User: The target is UPF0235 protein EKK54_05490, from Pseudomonadota.

Target sequence: MVNDKFQLKSANELIVELYVQPGAKVSQVIGCHGERLKIKISSPPVDGKANQEVIDFFAKLFDIARRDVELISGEKSRNKRVLLRGDAQVFMDTLQKLIA

Starting binder: DEKKRRRRERYMEEFEDAIEELRRALAEVGGSKRFRGRYIDIKAEYYHKVAKVMSNADEEDDETIERKFREAMRELRREIKEFKRLVREALQQ

Predicted complex (target, then binder):
């Protein structure tokens, strides 16, 4: 099934389309924002800090190295794209369950 | 606010300790793909539940927040126990 929020680039690479809301008390997936996965992150709304927390959030969530989470677009935007390297099907299935 | 922040920190620390217990069990099967997927699912589900409780903490009294946190942790600990049981069965092969 094609999913606008998720693109399986390969068995080991998942692209996730994000809408990122900084300033939360605890980082978490909170649902959808249009065609994007909506997440809150626990960082001040300061450039660089939000991006670091997005990377940290996914690395910690999936127990993968920080280098395996790459911000591929949206450095200065709430609309971000990240690449997750690892078991992409598991990552996608897990995220889909959190928004179901 | 300071009191609520400290409570969030204590709760998150307790959650993280439980997840480390789960991670150590995964390590016993060498991070097997089957078990790794189940590990990630459990971690993500209960992080989500705990984060939700913490996000609502300003809207509810301390007793309600404690009860909800304890309920989520009780469920998580049941999942950890079952995960460990499955690991033990796999190692007996």
């Amino acid at each position: 099934m094609v999913n606008d929020k998720f693109q399986l680039k390969s068995a080991n690479e998942l692209i996730v389309e994000l809408y990122v809301q900084p300033g939360a008390k605890v980082s978490q997936v909170i649902g959808c924002h249009g065609e994007r996965l909506k997440i809150k992150i626990s960082s001040p709304p300061v450039d660089g800090k939000a991006n670091q927390e997005v990377i940290d959030f996914f690395a910690k969530l999936f127990d993968i190295a920080r280098r395996d989470v790459e911000l591929i677009s949206g450095e200065k935007s709430r609309n971000k794209r990240v690449l997750l390297r690892g078991d992409a099907q598991v990552f996608m299935d897990t995220l889909q369950k959190l928004i179901a | 606010d300071e009191k609520k922040r400290r409570r969030r920190e204590r709760y998150m620390e307790e959650f993280e300790d439980a997840i480390e217990e789960l991670r150590r069990a995964l390590a016993e099967v060498g991070g097997s793909k089957r078990f790794r997927g189940r590990y990630i699912d459990i971690k993500a589900e209960y992080y989500h539940k705990v984060a939700k409780v913490m996000s609502n903490a300003d809207e509810e009294d301390d007793e309600t927040i404690e009860r909800k946190f304890r309920e989520a942790m009780r469920e998580l600990r049941r999942e950890i126990k079952e995960f460990k049981r499955l690991v033990r069965e796999a190692l007996q092969q």

Reply: All structures and binding effects discussed here are computed predictions, not measurements.

User: What does I40K do to the binder?

Reply: Predicted binding is much weaker. I40, in the binder's second helix, rests against the target's F62, V90 and T94, whereas with lysine the complex cannot be placed reliably. A charged tip probably suits this largely nonpolar patch poorly. The starting binder remains the best design so far.

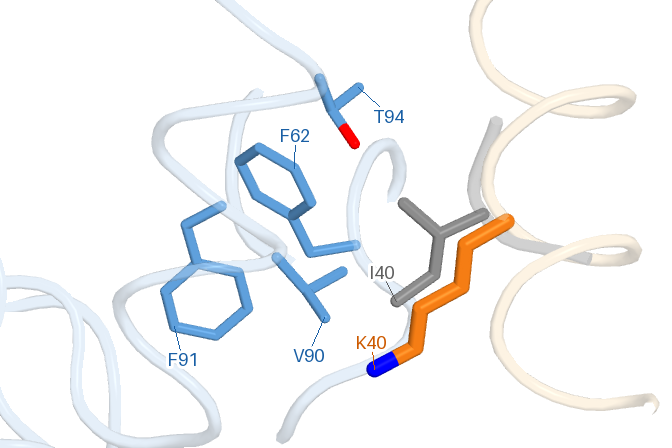
I40K near the target's F62, V90, F91 and T94, with the old side chain gray, the new one orange and target residues blue. Only one of the repeated predictions is pictured each time, with dashes for its possible hydrogen bonds; a bond that most other predictions lack is treated as absent in the text.

User: What about A44E, one turn along that helix?

Reply: It makes predicted binding far weaker. A44 only grazes the target's L61, T94 and L98, and glutamate leaves no dependable binding arrangement. The space may be too tight and too greasy for a larger, charged group. Alanine stays.

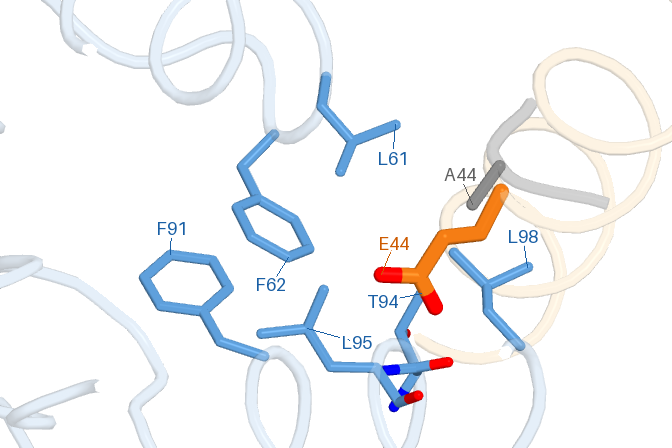
A44E laid onto the earlier design's pose, near the target's L61, F62, T94 and L98.

User: And the uncharged counterpart, A44Q?

Reply: Predicted binding is again much weaker, so the change is dropped. Alanine's light contacts give way to another uncertain placement. Glutamine is about as large as glutamate but neutral, which suggests that charge alone is not the obstacle.

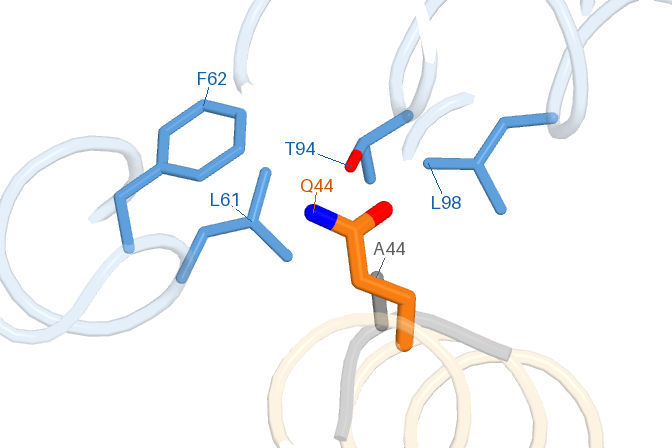
A44Q beside the target's L61, F62, T94 and L98.

User: How does K33R fare?

Reply: Predicted binding is about the same. K33, in the second helix, forms a salt bridge with the target's D87, while arginine keeps the positive charge but only brushes that residue. The bridge seems to contribute little, and lysine is retained.

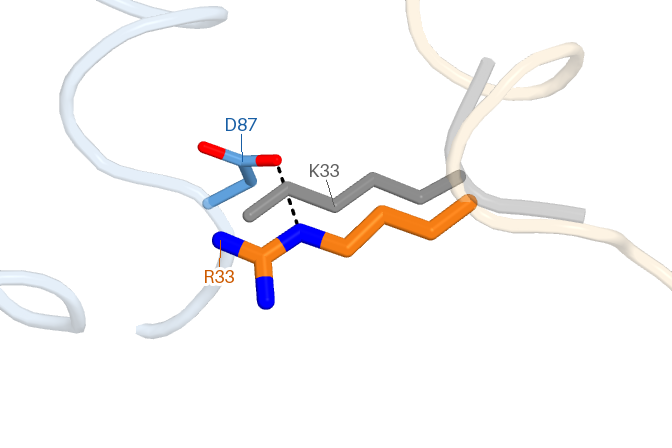
K33R next to the target's D87.

User: What happens with Q92R?

Reply: There is no real shift in predicted binding. Position 92 lies at the end of the binder's third helix, where neither side chain has a lasting contact with the target. The starting binder is still the best design so far.

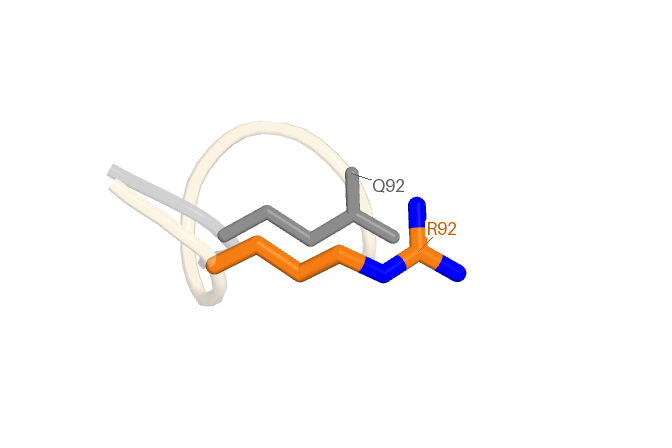
Q92R, with no target residue close enough to draw.

User: What is the effect of M54I?

Reply: Predicted binding is stronger. Both side chains, late in the second helix, lie against V26 in a target loop, so no new partner explains the gain. Branched, less flexible isoleucine may fit the valine more snugly than methionine does. This candidate becomes the best design so far.

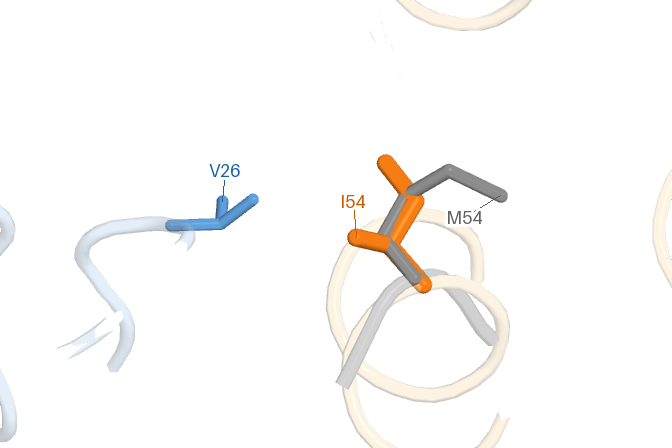
M54I beside the target's V26.

User: With that in place, what does Y47Q do?

Reply: Predicted binding becomes far weaker. Y47, midway along the second helix, presses on the target's V26, S27 and F57 and hydrogen-bonds to the S27 backbone. Glutamine merely skims the target's F57 and L61. The binder's R8 and Y39 also lose their packing, although its D41 gains some against the target's K97. Tyrosine stays, its broad ring and hydroxyl apparently anchoring this region.

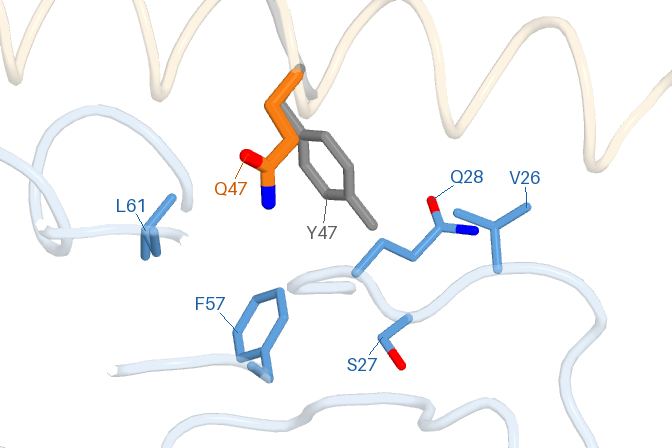
Y47Q among the target's V26, S27, Q28, F57 and L61.

User: And Y39G?

Reply: This candidate has much weaker predicted binding and is set aside. Y39, in the second helix, leans on D63 in a target loop, and glycine has no side chain to replace that contact. Glycine may also loosen the helix beside the binder's I40.

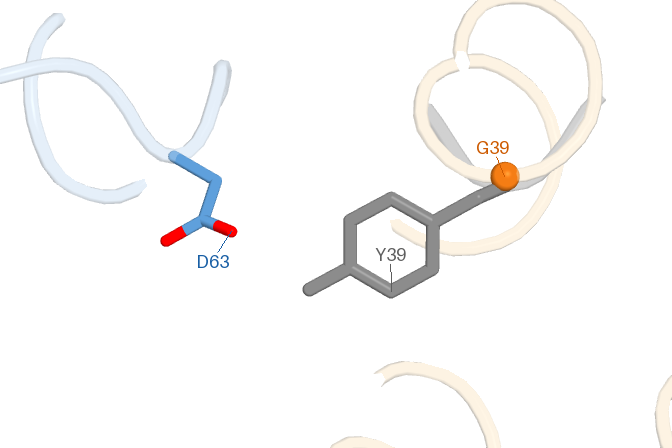
Y39G near the target's D63.

User: How does A51K turn out?

Reply: Predicted binding is far weaker. A51, in the second helix, sits against the target's V26 and Q28, while lysine keeps only V26. The binder's Y47 loses its packing and hydrogen bond with the target's S27, and its R8 stops packing on the target's K25. A long side chain seems to disturb the fit along this loop, so alanine is kept.

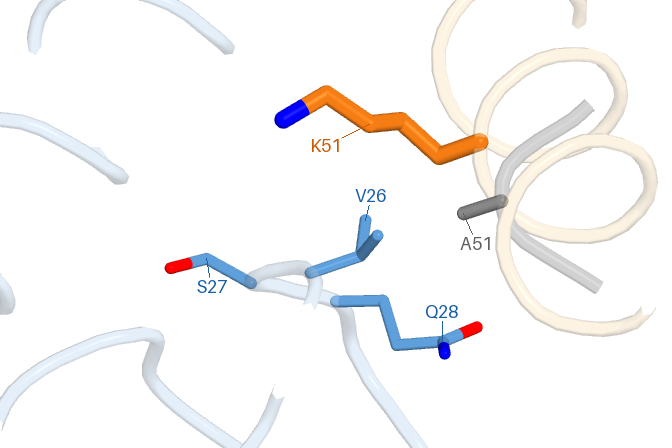
A51K facing the target's V26, S27 and Q28.

User: What about A44Y?

Reply: The result is much weaker predicted binding. Unlike the lightly touching alanine, tyrosine packs against the target's L61 and T94 and hydrogen-bonds to the L61 backbone, and the binder's K43 and Y47 add contacts too. But the binder's I40 comes away from the target's F62 and V90, and its D41 loses a hydrogen bond to the target's T94. All three replacements point to limited room here, and alanine stays.

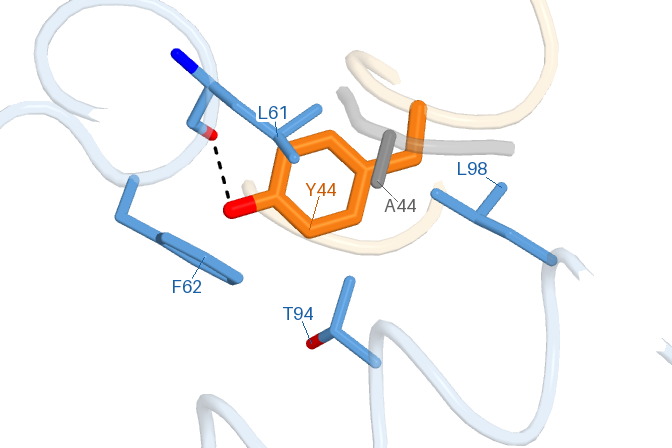
A44Y among the target's L61, F62, T94 and L98.

User: What does I40W do?

Reply: It also gives far weaker predicted binding, and is discarded. Tryptophan keeps the target's F62 and V90 and reaches L61 and D63, but gives up T94. The binder's K43 gains packing on the target's L61, while its Y47 loses packing on the target's S27. The bulky ring probably shifts the helix, so being nonpolar is not enough.

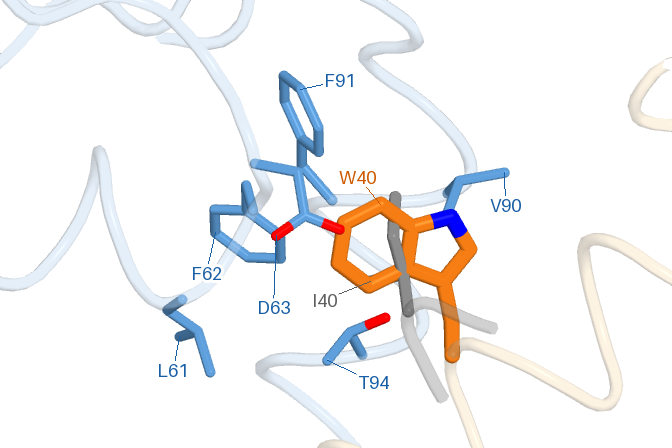
I40W near the target's L61, F62, D63, V90 and T94.

User: What comes of E45G?

Reply: Predicted binding is stronger, making this the best design so far, with M54I/E45G. Position 45 in the second helix hardly touches the target's L98 before or after, so the contacts do not explain the gain. Removing a charge near that leucine might help, but this is a guess.

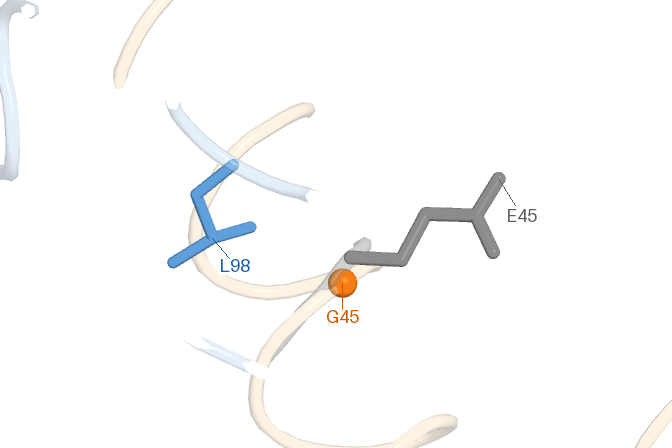
E45G near the target's L98.

User: On that design, how does I40V compare?

Reply: Its predicted binding is weaker. Isoleucine here contacts the target's F62 and V90. Valine touches both plus T94, and the binder's R36 gains a hydrogen bond to the target's F62 backbone, so the contacts alone do not account for the loss. Valine, a carbon smaller, may fill the patch less completely. Isoleucine is retained.

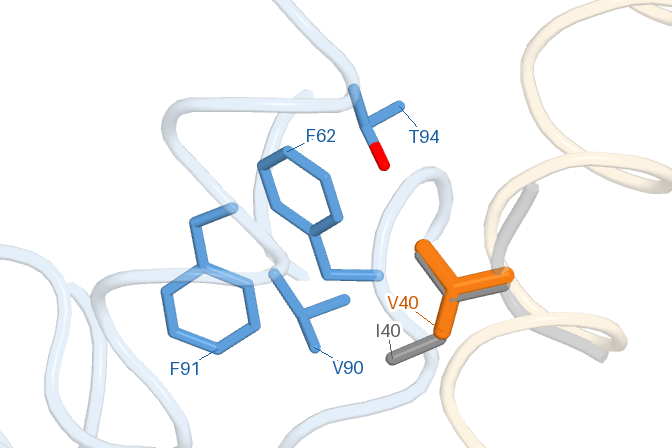
I40V against the target's F62, V90, F91 and T94.

User: And Y39H?

Reply: Predicted binding is weaker here too. In the best design so far, Y39 both packs against the target's D63 and hydrogen-bonds to it. Histidine preserves only the packing, which plausibly explains why it costs less than glycine yet still falls short. Tyrosine stays.

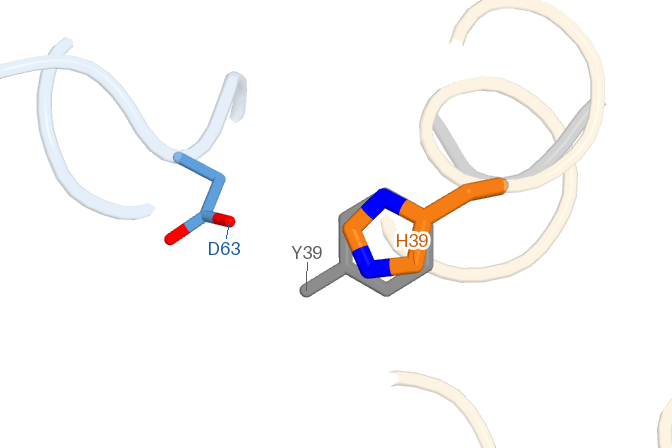
Y39H beside the target's D63.

User: What does S55N do?

Reply: It gives stronger predicted binding. S55, near the end of the second helix, hydrogen-bonds to the target's Q28. Asparagine keeps that bond and adds others to the backbone of the target's K25 and V26, though the binder's Y47 stops packing on that valine. The longer amide probably reaches loop atoms that serine cannot. The best design so far now carries M54I/E45G/S55N.

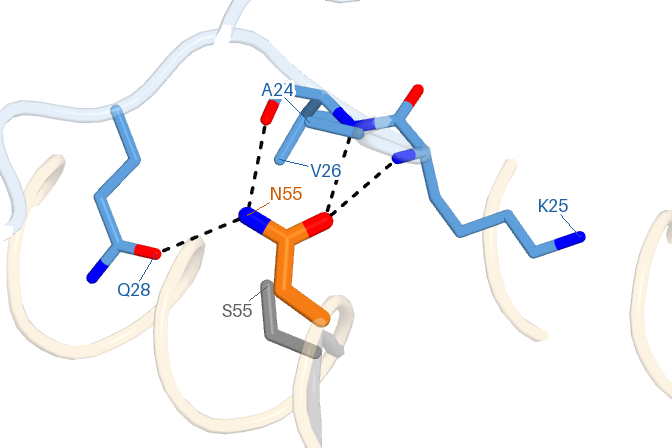
S55N alongside the target's A24, K25, V26 and Q28.

User: How about E14D?

Reply: Predicted binding is essentially unchanged. This shortens an acidic side chain in the binder's first helix, and neither version keeps steady contact with the target. The change is not carried forward.

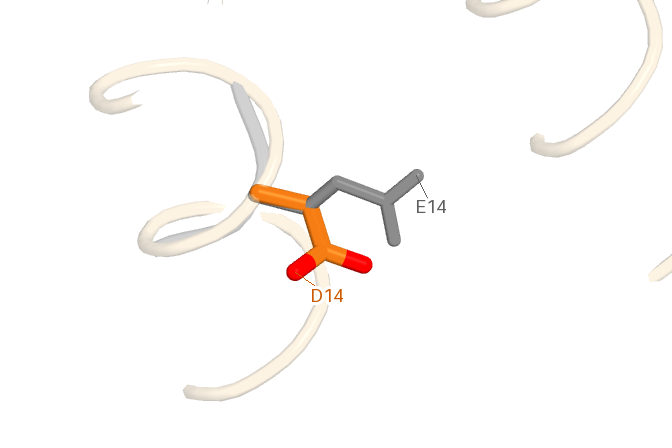
E14D, with no target residue near enough to show.

User: What happens with N56A?

Reply: It leaves predicted binding much as it was. Although it neighbours N55 in the binder's second helix, position 56 makes no persistent target contact as either asparagine or alanine. Asparagine remains.

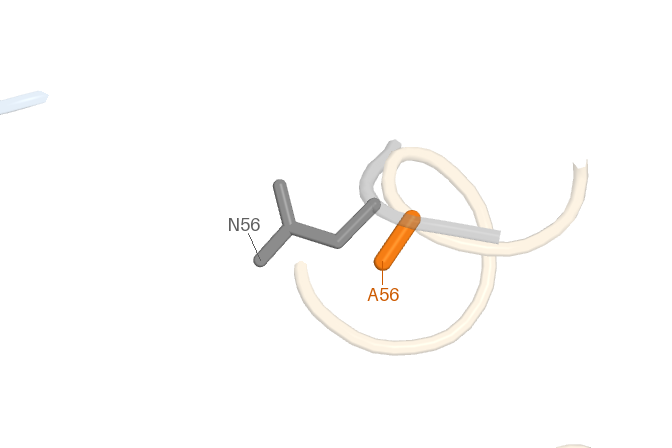
N56A, with no target residue within drawing range.

User: And A51Q?

Reply: Predicted binding is much weaker. Alanine here touches the target's Q28, while glutamine also reaches V26 and hydrogen-bonds to the S27 backbone. Other contacts appear, including a salt bridge from the binder's K43 to the target's D63. Yet the binder's Y47 loses its packing and hydrogen bond with the target's S27, just as with A51K. Longer side chains seem to displace that tyrosine, so alanine stays.

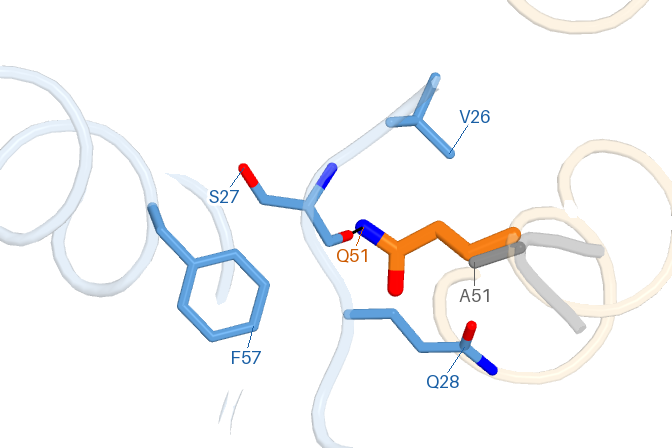
A51Q near the target's V26, S27, Q28 and F57.

User: Which design is best overall?

Reply: The one carrying E45G/M54I/S55N. Its predicted binding is far stronger than the starting binder's, and its interface is modelled with confidence.

Final binder: DEKKRRRRERYMEEFEDAIEELRRALAEVGGSKRFRGRYIDIKAGYYHKVAKVINNADEEDDETIERKFREAMRELRREIKEFKRLVREALQQ

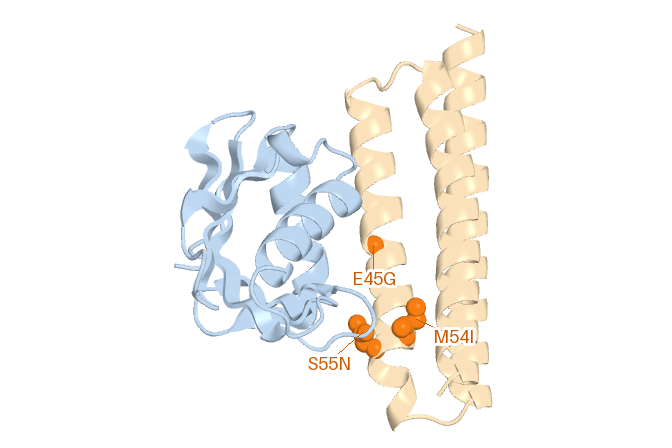
The final complex, with the target pale blue, the binder pale orange and side chains that differ from the start as orange spheres.

User: So what does this target want from a binder?

Reply: The predictions favor one helix carrying most of the interface, with closely sized side chains. Binder position 40 prefers isoleucine against the target's F62, V90 and T94. Tyrosine suits position 47, against the target's S27 and F57, and position 39, against its D63, combining packing with a hydrogen bond in both places. Along the target's K25 to Q28 stretch, isoleucine at binder position 54 supplies nonpolar contact and asparagine at 55 supplies hydrogen bonds. Glycine is favored over glutamate at 45, for unclear reasons.

The binder's E16 and D41 form salt bridges with the target's K60 and K97, its R36 and K43 bond to the target's backbone, and its H48 rests on the target's L98. No candidate varies these, so their importance is untested.

The predictions argue against enlarging the alanines at binder positions 44 and 51, placing a charged, bulkier or smaller residue at 40, and replacing either interface tyrosine. Extra contacts are a poor bargain when they come at the expense of those made by the binder's I40 or Y47.